Mutating an antibody Fv against holo-[acyl-carrier-protein] synthase

The target is bacterial holo-[acyl-carrier-protein] synthase, the enzyme that activates acyl carrier protein for fatty acid synthesis. The binder is an antibody Fv with two chains, VH and VL. All structures and outcomes here are computed, so every statement about binding is a prediction from a modelled interface and not a measurement.

Target sequence: MIVGLGIDVARVDRIEDYLNRFGDRFIARVCTESEQREAARYSHTKSKANHLAGRIAAKEAASKALGTGFSGGVSWKDFEIVRQAGGCPLLRATGVAAQKMSQRGVSNVVLSISHDGGIAAAVVVFEGE

Starting design: VH: DVQLQESGPSLVKPSQTLSLTCSVTGDSISSKKWSWIRKFPGNRLEYMGYVDSSGSIYYNPSLKSRISITRDTSKNQYYLDLNSVTTEDTATYYCANENMEYWGQGTLVTVSA VL: DIVLTQSPATLSVTPGNSVSLSCRASQSVQFDLHWYQQKSHESPRLLIKYAGFLNSGIPSRFSGSGSGTDFTLSINSVETEDFGMYFCQQSFSSHYTFGGGTKLEIK

In silico complex, binder last:
């Protein structure tokens, strides 16, 4: 049963601008330590921005699927995007986000990320039961 | 440290042109964006526009037919002209730097017959 | 125009308590949302830039969070100097807009 759904888009050029302004401080604000290490593997700001735009859209979509946004103790670092073998992204949750997901009966999370035309889009579905 | 200061008349009659000067010290106006903002009675803030490092301008669409922003890089000053004012243009006018980190102290301009 | 809606309009708080101020945008502004404080007879003071970066010289009891359409300014352990008006402002479009403000006052 679907118990939550979120969609979000992020513009790569805006993420690139944040990277130009704040560098690693921006990444550290929105990314877990594991995600920061993954982002550091991109040597060019444009490709790093493209990668991060997908991750940001995914976390925004997750916060919408939860119905909280980033409020009530839910933080950016409560969500982690993990790349599985074969390149499929997986969303993990910890902290307050995980507690609220458990309270809603979330047992599975489905994530899809797509890029085109300088935009990253992400969809997150929470399934229960 | 960047400092900005507004100067100009505090009283302007309806239908006249409101003209203000922003004097900048501690930075060059030739290299960045420089803004005008106003605050109406009742605490509503309105962004009016900017002039940038190339001399290009942006104007708030609601003001586009009446507003002019210009600069004199040799004096390190930029200017606001607002034509055909009405009492609804009564506000405190501020100048501010590109990121609106530094603001002038503000100057109250009253439009009254 | 991108409309920024701030709530509550007025917030009464006892010094020492913590508060959160809300700003909601009519469309996504990503991280291009900034917070200002304005006390009586003073110019606006930039507190938080790009949703969550503390401006130089601003006390660490101020913090910002959010992205897209929903943003929060938090003040941990409000001090008497913090009372005044708080505005959000977006720079996502060249047509910058401001929220209507939240008045923070002593309870």
């Amino acid at each position: 049963m679907i118990v939550g759904l979120g969609i979000d888009v992020a513009r790569v050029d805006r993420i690139e601008d944040y990277l130009n302004r704040f560098g690693d401080r921006f990444i550290a604000r929105v990314c877990t330590e594991s995600e920061q290490r993954e982002a550091a593997r991109y040597s060019h700001t444009k490709s790093k921005a493209n990668h991060l735009a997908g991750r940001i859209a995914a976390k925004e979509a997750a916060s919408k699927a939860l119905g909280t946004g980033f409020s009530g103790g839910v933080s950016w670092k409560d969500f982690e995007i993990v790349r599985q073998a074969g390149g499929c992204p997986l969303l993990r949750a910890t902290g307050v986000a995980a507690q609220k997901m458990s309270q809603r009966g979330v047992s599975n999370v489905v994530l899809s990320i797509s890029h085109d035309g300088g935009i990253a889009a992400a969809v997150v579905v929470f399934e229960g039961e | 440290d960047v400092q900005l200061q507004e100067s100009g008349p505090s009283l302007v009659k309806p239908s006249q042109t409101l003209s203000l000067t922003c004097s900048v010290t501690g930075d060059s106006i030739s290299s960045k964006k420089w803004s005008w903002i106003r605050k109406f009675p009742g605490n509503r803030l309105e962004y009016m526009g900017y002039v940038d490092s190339s001399g290009s301008i942006y104007y708030n669409p609601s003001l586009k037919s009446r507003i002019s922003i210009t600069r004199d890089t040799s004096k390190n000053q930029y200017y606001l002209d607002l034509n055909s004012v009405t009492t609804e243009d009564t506000a405190t006018y501020y100048c501010a730097n590109e990121n609106m980190e530094y603001w002038g102290q503000g100057t109250l301009v009253t439009v009254s017959a | 125009d991108i409309v920024l809606t701030q709530s509550p309009a007025t917030l009464s708080v006892t010094p020492g308590n913590s508060v959160s101020l809300s700003c909601r945008a009519s469309q996504s502004v990503q991280f291009d949302l900034h917070w200002y404080q304005q006390k009586s007879h003073e110019s606006p003071r930039l507190l938080i830039k790009y949703a969550g970066f503390l401006n130089s010289g601003i006390p660490s009891r101020f913090s910002g969070s959010g992205s897209g359409t929903d943003f929060t300014l938090s003040i941990n352990s409000v001090e008497t100097e913090d009372f005044g008006m708080y505005f959000c402002q977006q720079s996502f479009s060249s047509h910058y807009t401001f929220g209507g403000g939240t008045k923070l006052e002593i309870k």

The site is mostly helical. It combines arginines (R14, R21, R25, R29) with aromatic and aliphatic residues (Y18, F22, F26, V30, W76) and the acids D17 and E60, while A10 and R11 lie on an adjoining strand. Binder residues always carry a VH or VL label, and unlabelled residues belong to the target. Numbering runs sequentially along each chain and follows no antibody scheme. Each variant is made from the baseline, the best design so far, and compared with it.

Variant 1. VL F53, in CDR-L2, rests against F22, R25, F26 and R29. What does VL F53->M do?

Result: The variant underperforms in silico, and no reliable pose emerges. Methionine is hydrophobic but flexible, and probably cannot replace a flat ring among two phenylalanines and two arginines.

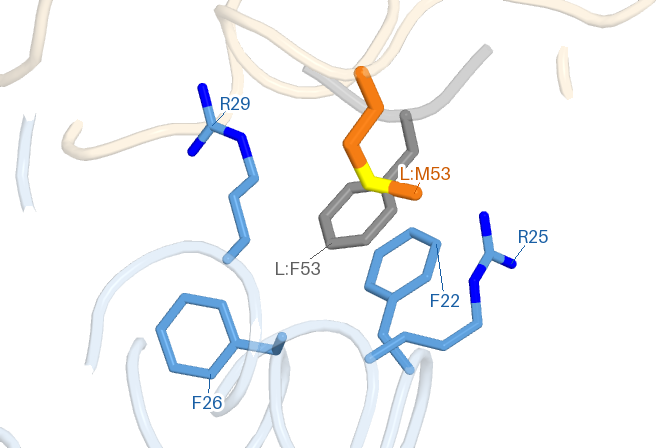
VL F53->M beside target F22, R25, F26 and R29, with the old side chain gray, the new one orange and target residues blue. Each close-up shows one of several predicted models, with close polar atoms joined by dashes; the description keeps to bonds found in a majority of the models.

Variant 2. VL F92, in CDR-L3, lies against R11 and R14, and its backbone hydrogen-bonds to R14. What happens with VL F53->M/F92->K, which also repeats the previous mutation?

Result: By the model, this pair is less likely to bind, and its placement is uncertain. Lysine could be repelled by the arginines, but the methionine already loses ground alone, so the lysine's share is unknown.

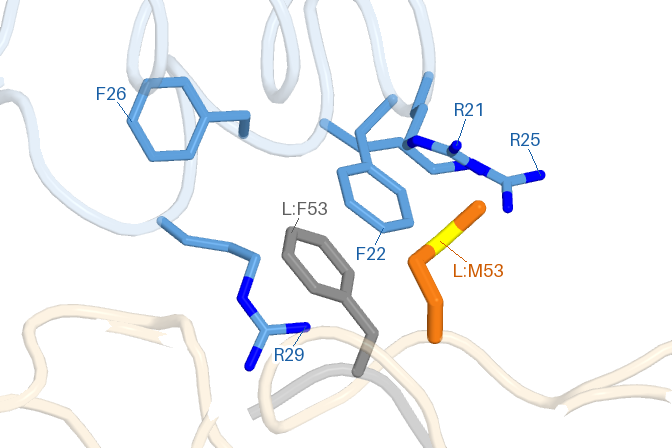
VL F53->M with target R21, F22, R25, F26 and R29.

Variant 3. Neither VH M100, in CDR-H3, nor VL L54, in CDR-L2, keeps a steady contact with the target. How does VH M100->L/VL L54->P compare?

Result: It outperforms the baseline in silico by a wide margin, and both mutations are carried forward. Neither new residue makes a steady target contact. Elsewhere, VL F92 loses its backbone hydrogen bond to R14, and VL D32 comes near the like-charged D17. These contacts do not explain the gain. Better support for the loops is possible, but neither mutation can be credited separately.

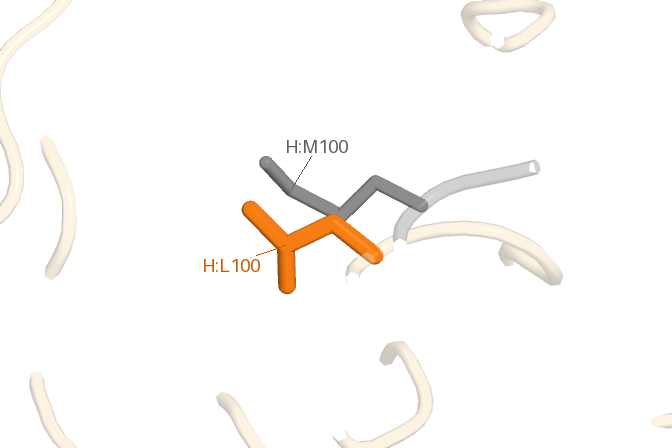
VH M100->L, with no target residue close enough to be drawn.

Variant 4. VL D32, in CDR-L1, forms a salt bridge with R14, hydrogen-bonds to and packs against Y18, and sits near D17. What comes of VL D32->Y?

Result: The model makes this variant much less likely to bind and finds no dependable pose. Tyrosine removes the charge near D17, but it also gives up the salt bridge and probably crowds a spot suited to a short acid.

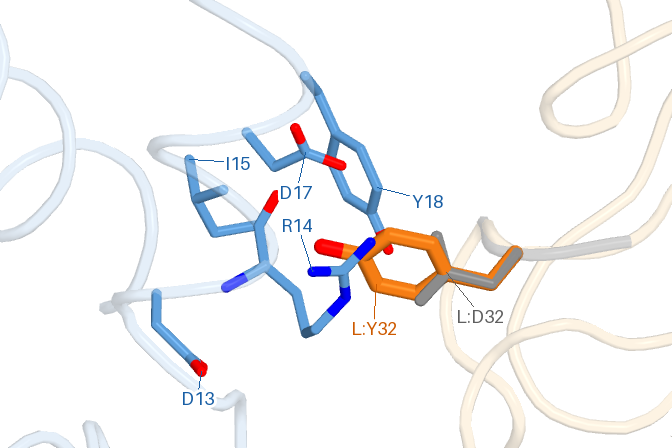
VL D32->Y laid onto the earlier design's pose, with target D13, R14, I15, D17 and Y18.

Variant 5. VL Q30, in CDR-L1, touches A10, R11 and R14 and hydrogen-bonds to the backbone of R11. How does VL Q30->M fare?

Result: It underperforms in silico. The methionine only grazes R14, I15, Y18, I56 and E60. VL F31 loses its backbone hydrogen bond to Y18 and VL F53 loses contact with F26, although VL S67 and VL F92 gain hydrogen bonds to W76 and R14. The glutamine's amide seems to hold the loop against the target strand.

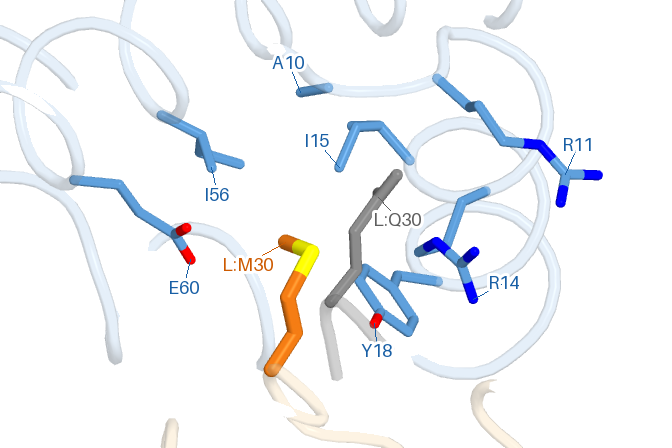
VL Q30->M with target A10, R11, R14, I15, Y18, I56 and E60.

Variant 6. VL V29, in CDR-L1, just brushes Y18, while VL D32 engages both R14 and Y18. What is the effect of VL V29->D/D32->S?

Result: The pair falls far below the baseline in silico, without a trustworthy pose. Serine cannot form the salt bridge, and the new aspartate may disturb the loop. The two effects cannot be separated.

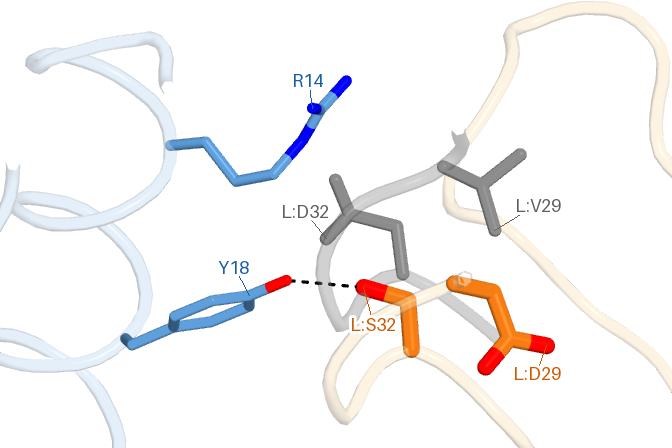
VL V29->D/D32->S with target R14 and Y18.

Variant 7. VL F31, in CDR-L1, nestles among Y18, F26, V30 and W76, with a hydrogen bond from its backbone to Y18. What follows from VL F31->V?

Result: Binding is much less likely, by the model, and the pose is unresolved. Valine keeps the hydrophobic character but is probably too short to fill this largely aromatic pocket.

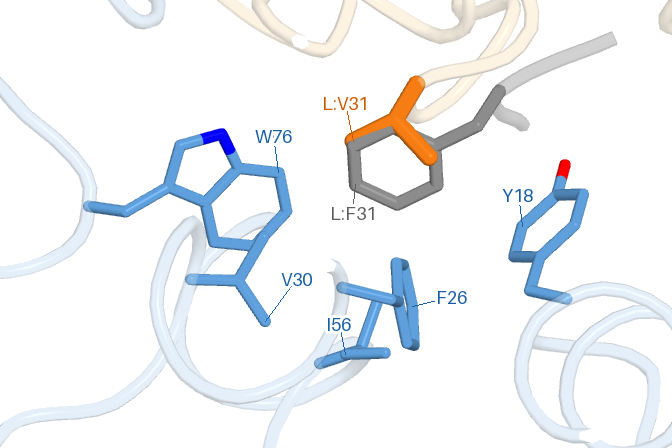
VL F31->V with target Y18, F26, V30, I56 and W76.

Variant 8. VL Q30 lies along A10, R11 and R14, hydrogen-bonded to the R11 backbone. What about VL Q30->E?

Result: This variant underperforms heavily in silico and has no convincing pose. An acid might seem to suit the nearby arginines, but glutamate, like methionine, lacks the amide that can donate a hydrogen bond to a backbone carbonyl. Partly burying a charge may add to the cost.

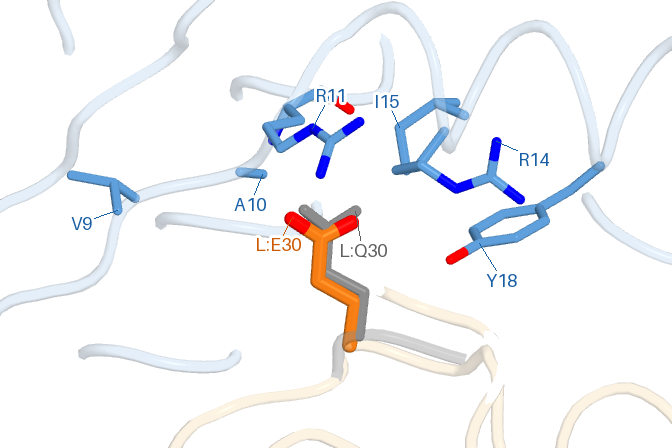
VL Q30->E laid onto the earlier design's pose, with target V9, A10, R11, R14, I15 and Y18.

Variant 9. The ring of VL F31 contacts Y18, F26, V30 and W76. How does the model judge VL F31->G?

Result: It rates the variant far less likely to bind and cannot place it with confidence. Glycine presumably leaves the pocket empty and loosens the loop.

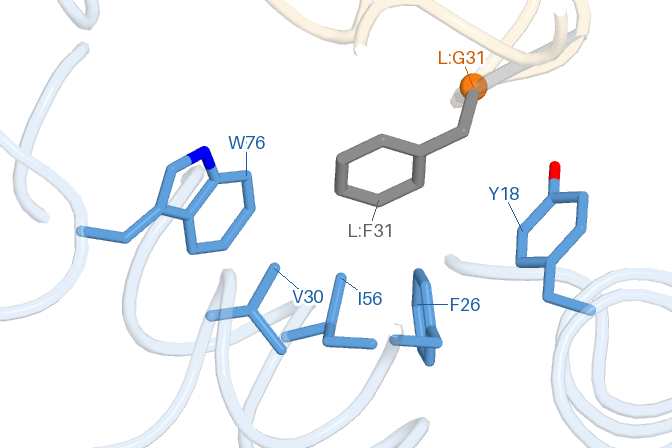
VL F31->G laid onto the earlier design's pose, with target Y18, F26, V30, I56 and W76.

Variant 10. VL F53 spans F22, R25, F26 and R29. Where does VL F53->V leave the design?

Result: It lands well below the baseline in silico, with no settled pose. As with methionine, the ring is gone, and the shorter valine probably covers even less of this patch.

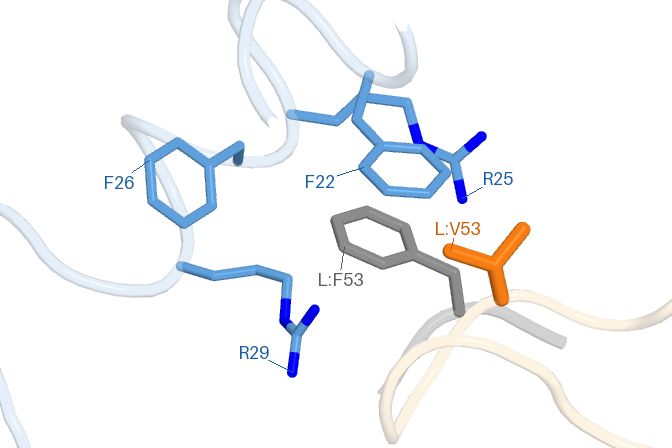
VL F53->V with target F22, R25, F26 and R29.

Variant 11. VH N99, in CDR-H3, makes only faint contact with R21, and VL D32 pairs with R14 and Y18. What does VH N99->Y/VL D32->Y do?

Result: By the model, it is much less likely to bind, and no firm pose appears. VL D32->Y alone causes a large loss, so this shows only that the VH tyrosine does not rescue it.

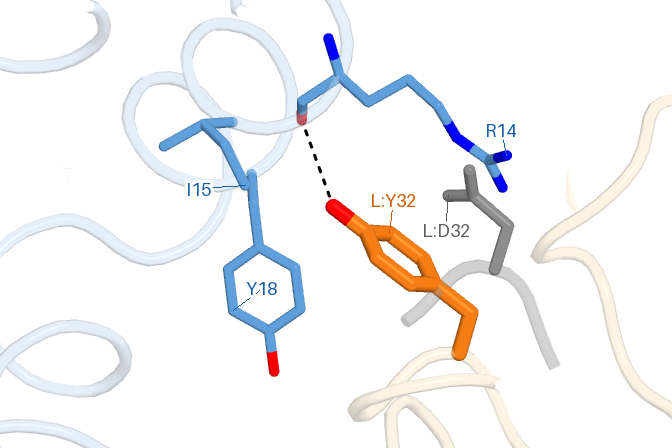
VL D32->Y with target R14, I15 and Y18.

Variant 12. VL F92 sits against R11 and R14. How does VL F92->Y compare?

Result: The variant outperforms in silico and becomes the baseline. Tyrosine touches the same two arginines and adds no hydrogen bond to the target, so the contacts leave the gain unexplained. A ring with a polar tip may simply suit these charged neighbours better.

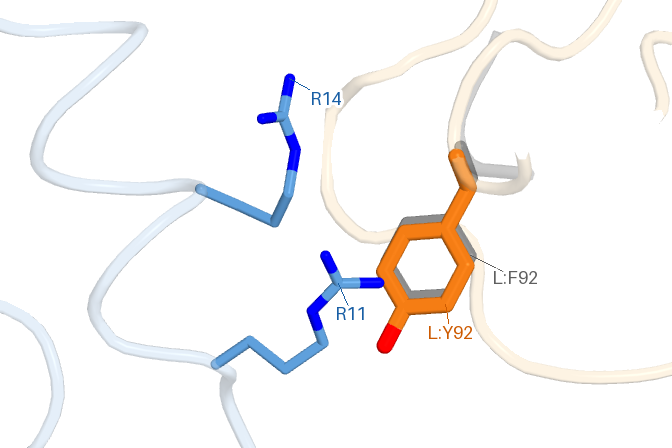
VL F92->Y with target R11 and R14.

Variant 13. VL G52, in CDR-L2, has only a glancing contact with R29, and VL Y92 lies against R11 and R14. What happens with VL G52->E/Y92->F?

Result: The pair is far less likely to bind, by the model. The glutamate packs against R29 and forms a salt bridge with it, and the phenylalanine gains a backbone hydrogen bond to R14 but leaves R11. VL Q30 also loses A10 and R11, including its hydrogen bond. Undoing the previous gain probably explains part of the drop, and the glutamate may shift the pose. A new salt bridge does not guarantee a better interface.

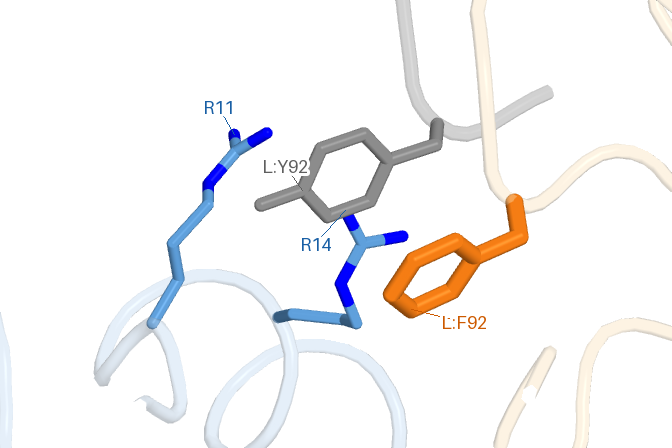
VL Y92->F with target R11 and R14.

Variant 14. VL F31 occupies the pocket formed by Y18, F26, V30 and W76. What is the effect of VL F31->Y?

Result: It underperforms sharply in silico, and the pose becomes uncertain. The same added hydroxyl that helps at VL position 92 probably meets a tight, nonpolar space here. Together with valine and glycine, this suggests a pocket closely fitted to phenylalanine.

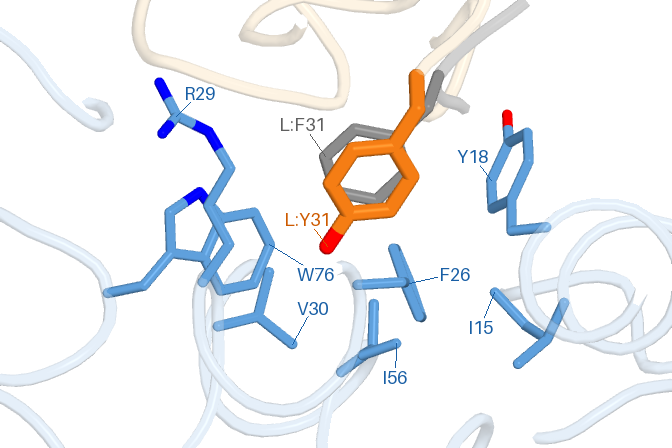
VL F31->Y with target I15, Y18, F26, R29, V30, I56 and W76.

Variant 15. VL G52 scarcely reaches R29. What comes of VL G52->L?

Result: The model finds this variant more likely to bind, and it becomes the baseline. Leucine packs against R29, and its backbone hydrogen-bonds to that arginine. VL K49 now touches F22, and VL D32 is no longer close to D17. The leucine probably covers the arginine's hydrocarbon stem while, unlike the design with glutamate here, leaving the VL Q30 contacts intact.

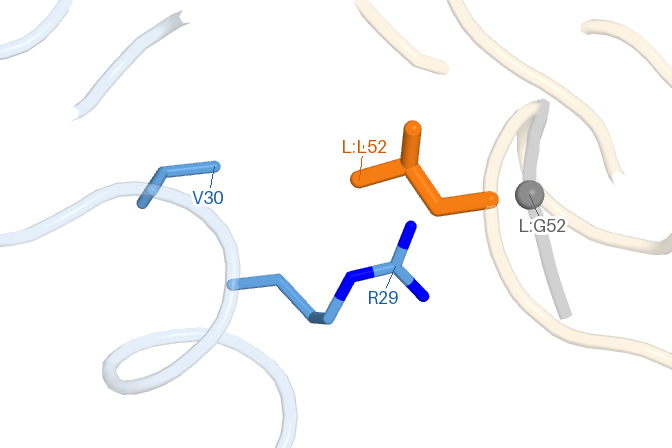
VL G52->L with target R29 and V30.

Variant 16. VL D32 holds its salt bridge to R14 and its hydrogen bond to Y18. How does VL D32->V fare?

Result: Binding becomes much less likely, by the model, with no reliable pose. Valine is close to aspartate in size but can make neither interaction. Every replacement tried here removes the carboxylate, which points to that group as the requirement.

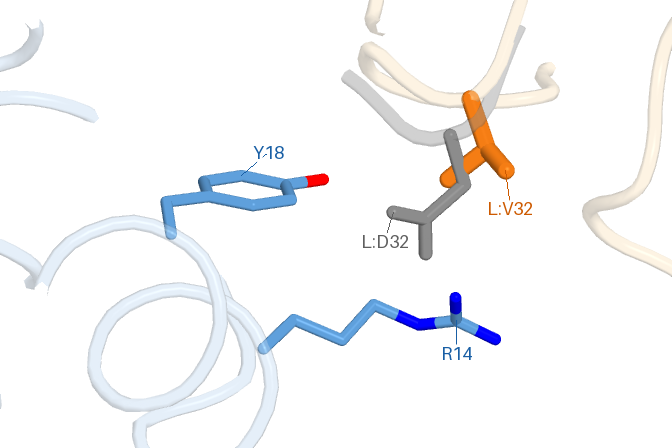
VL D32->V with target R14 and Y18.

Variant 17. VL K49, in the framework, touches F22, and VL L52 packs against and hydrogen-bonds to R29. What does VL K49->R/L52->G do?

Result: The pair underperforms badly in silico. The new arginine sits near the like-charged R25, and glycine keeps only a trace of the R29 contact. VL Q30 loses A10 and its hydrogen bond to R11, and VL S67 trades E60 for W76. Removing the leucine undoes a gain, and charge repulsion may deepen the loss, though the arginine is not tested alone.

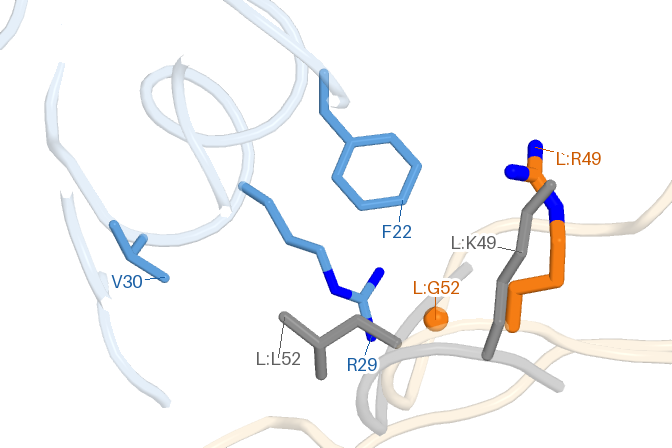
VL K49->R/L52->G with target F22, R29 and V30.

The best design overall is variant 15, which carries VH M100->L/VL G52->L/L54->P/F92->Y. It far outperforms the starting design in silico, and its interface is modelled with confidence.

Final design: VH: DVQLQESGPSLVKPSQTLSLTCSVTGDSISSKKWSWIRKFPGNRLEYMGYVDSSGSIYYNPSLKSRISITRDTSKNQYYLDLNSVTTEDTATYYCANENLEYWGQGTLVTVSA VL: DIVLTQSPATLSVTPGNSVSLSCRASQSVQFDLHWYQQKSHESPRLLIKYALFPNSGIPSRFSGSGSGTDFTLSINSVETEDFGMYFCQQSYSSHYTFGGGTKLEIK

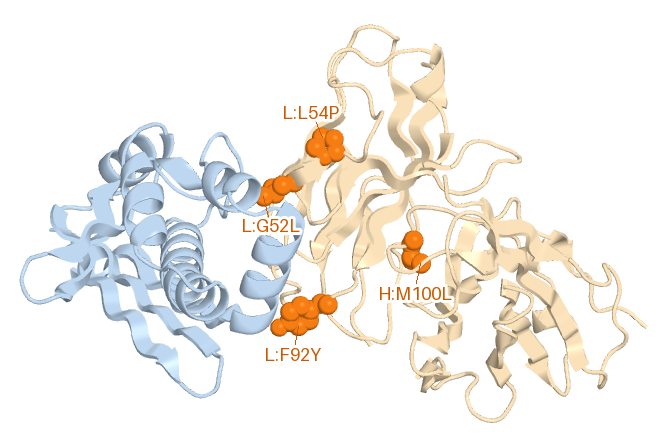
The final complex, with the target pale blue, the binder pale orange and side chains that differ from the start as orange spheres.

The predictions favor an interface carried by VL. In CDR-L1, they favor an amide at VL Q30 for the R11 backbone, phenylalanine at VL F31 for the pocket of Y18, F26, V30 and W76, and a short acid at VL D32 for R14 and Y18. In CDR-L2, they favor leucine at VL L52 against R29 and an aromatic ring at VL F53 across F22, R25, F26 and R29. Tyrosine is preferred at VL Y92, beside R11 and R14. VH L100 and VL P54 are favored as a pair, without steady target contact. VL Y50, against Y18, R21 and F22, and VL S67, hydrogen-bonded to E60, also take part but are never varied.

The predictions weigh against shrinking either central phenylalanine, adding a hydroxyl to VL F31, or removing the VL Q30 amide or the VL D32 carboxylate. They also argue for caution with new charges: although the site is rich in arginine, every variant that introduces an acidic or basic residue underperforms in silico, most of them alongside another mutation.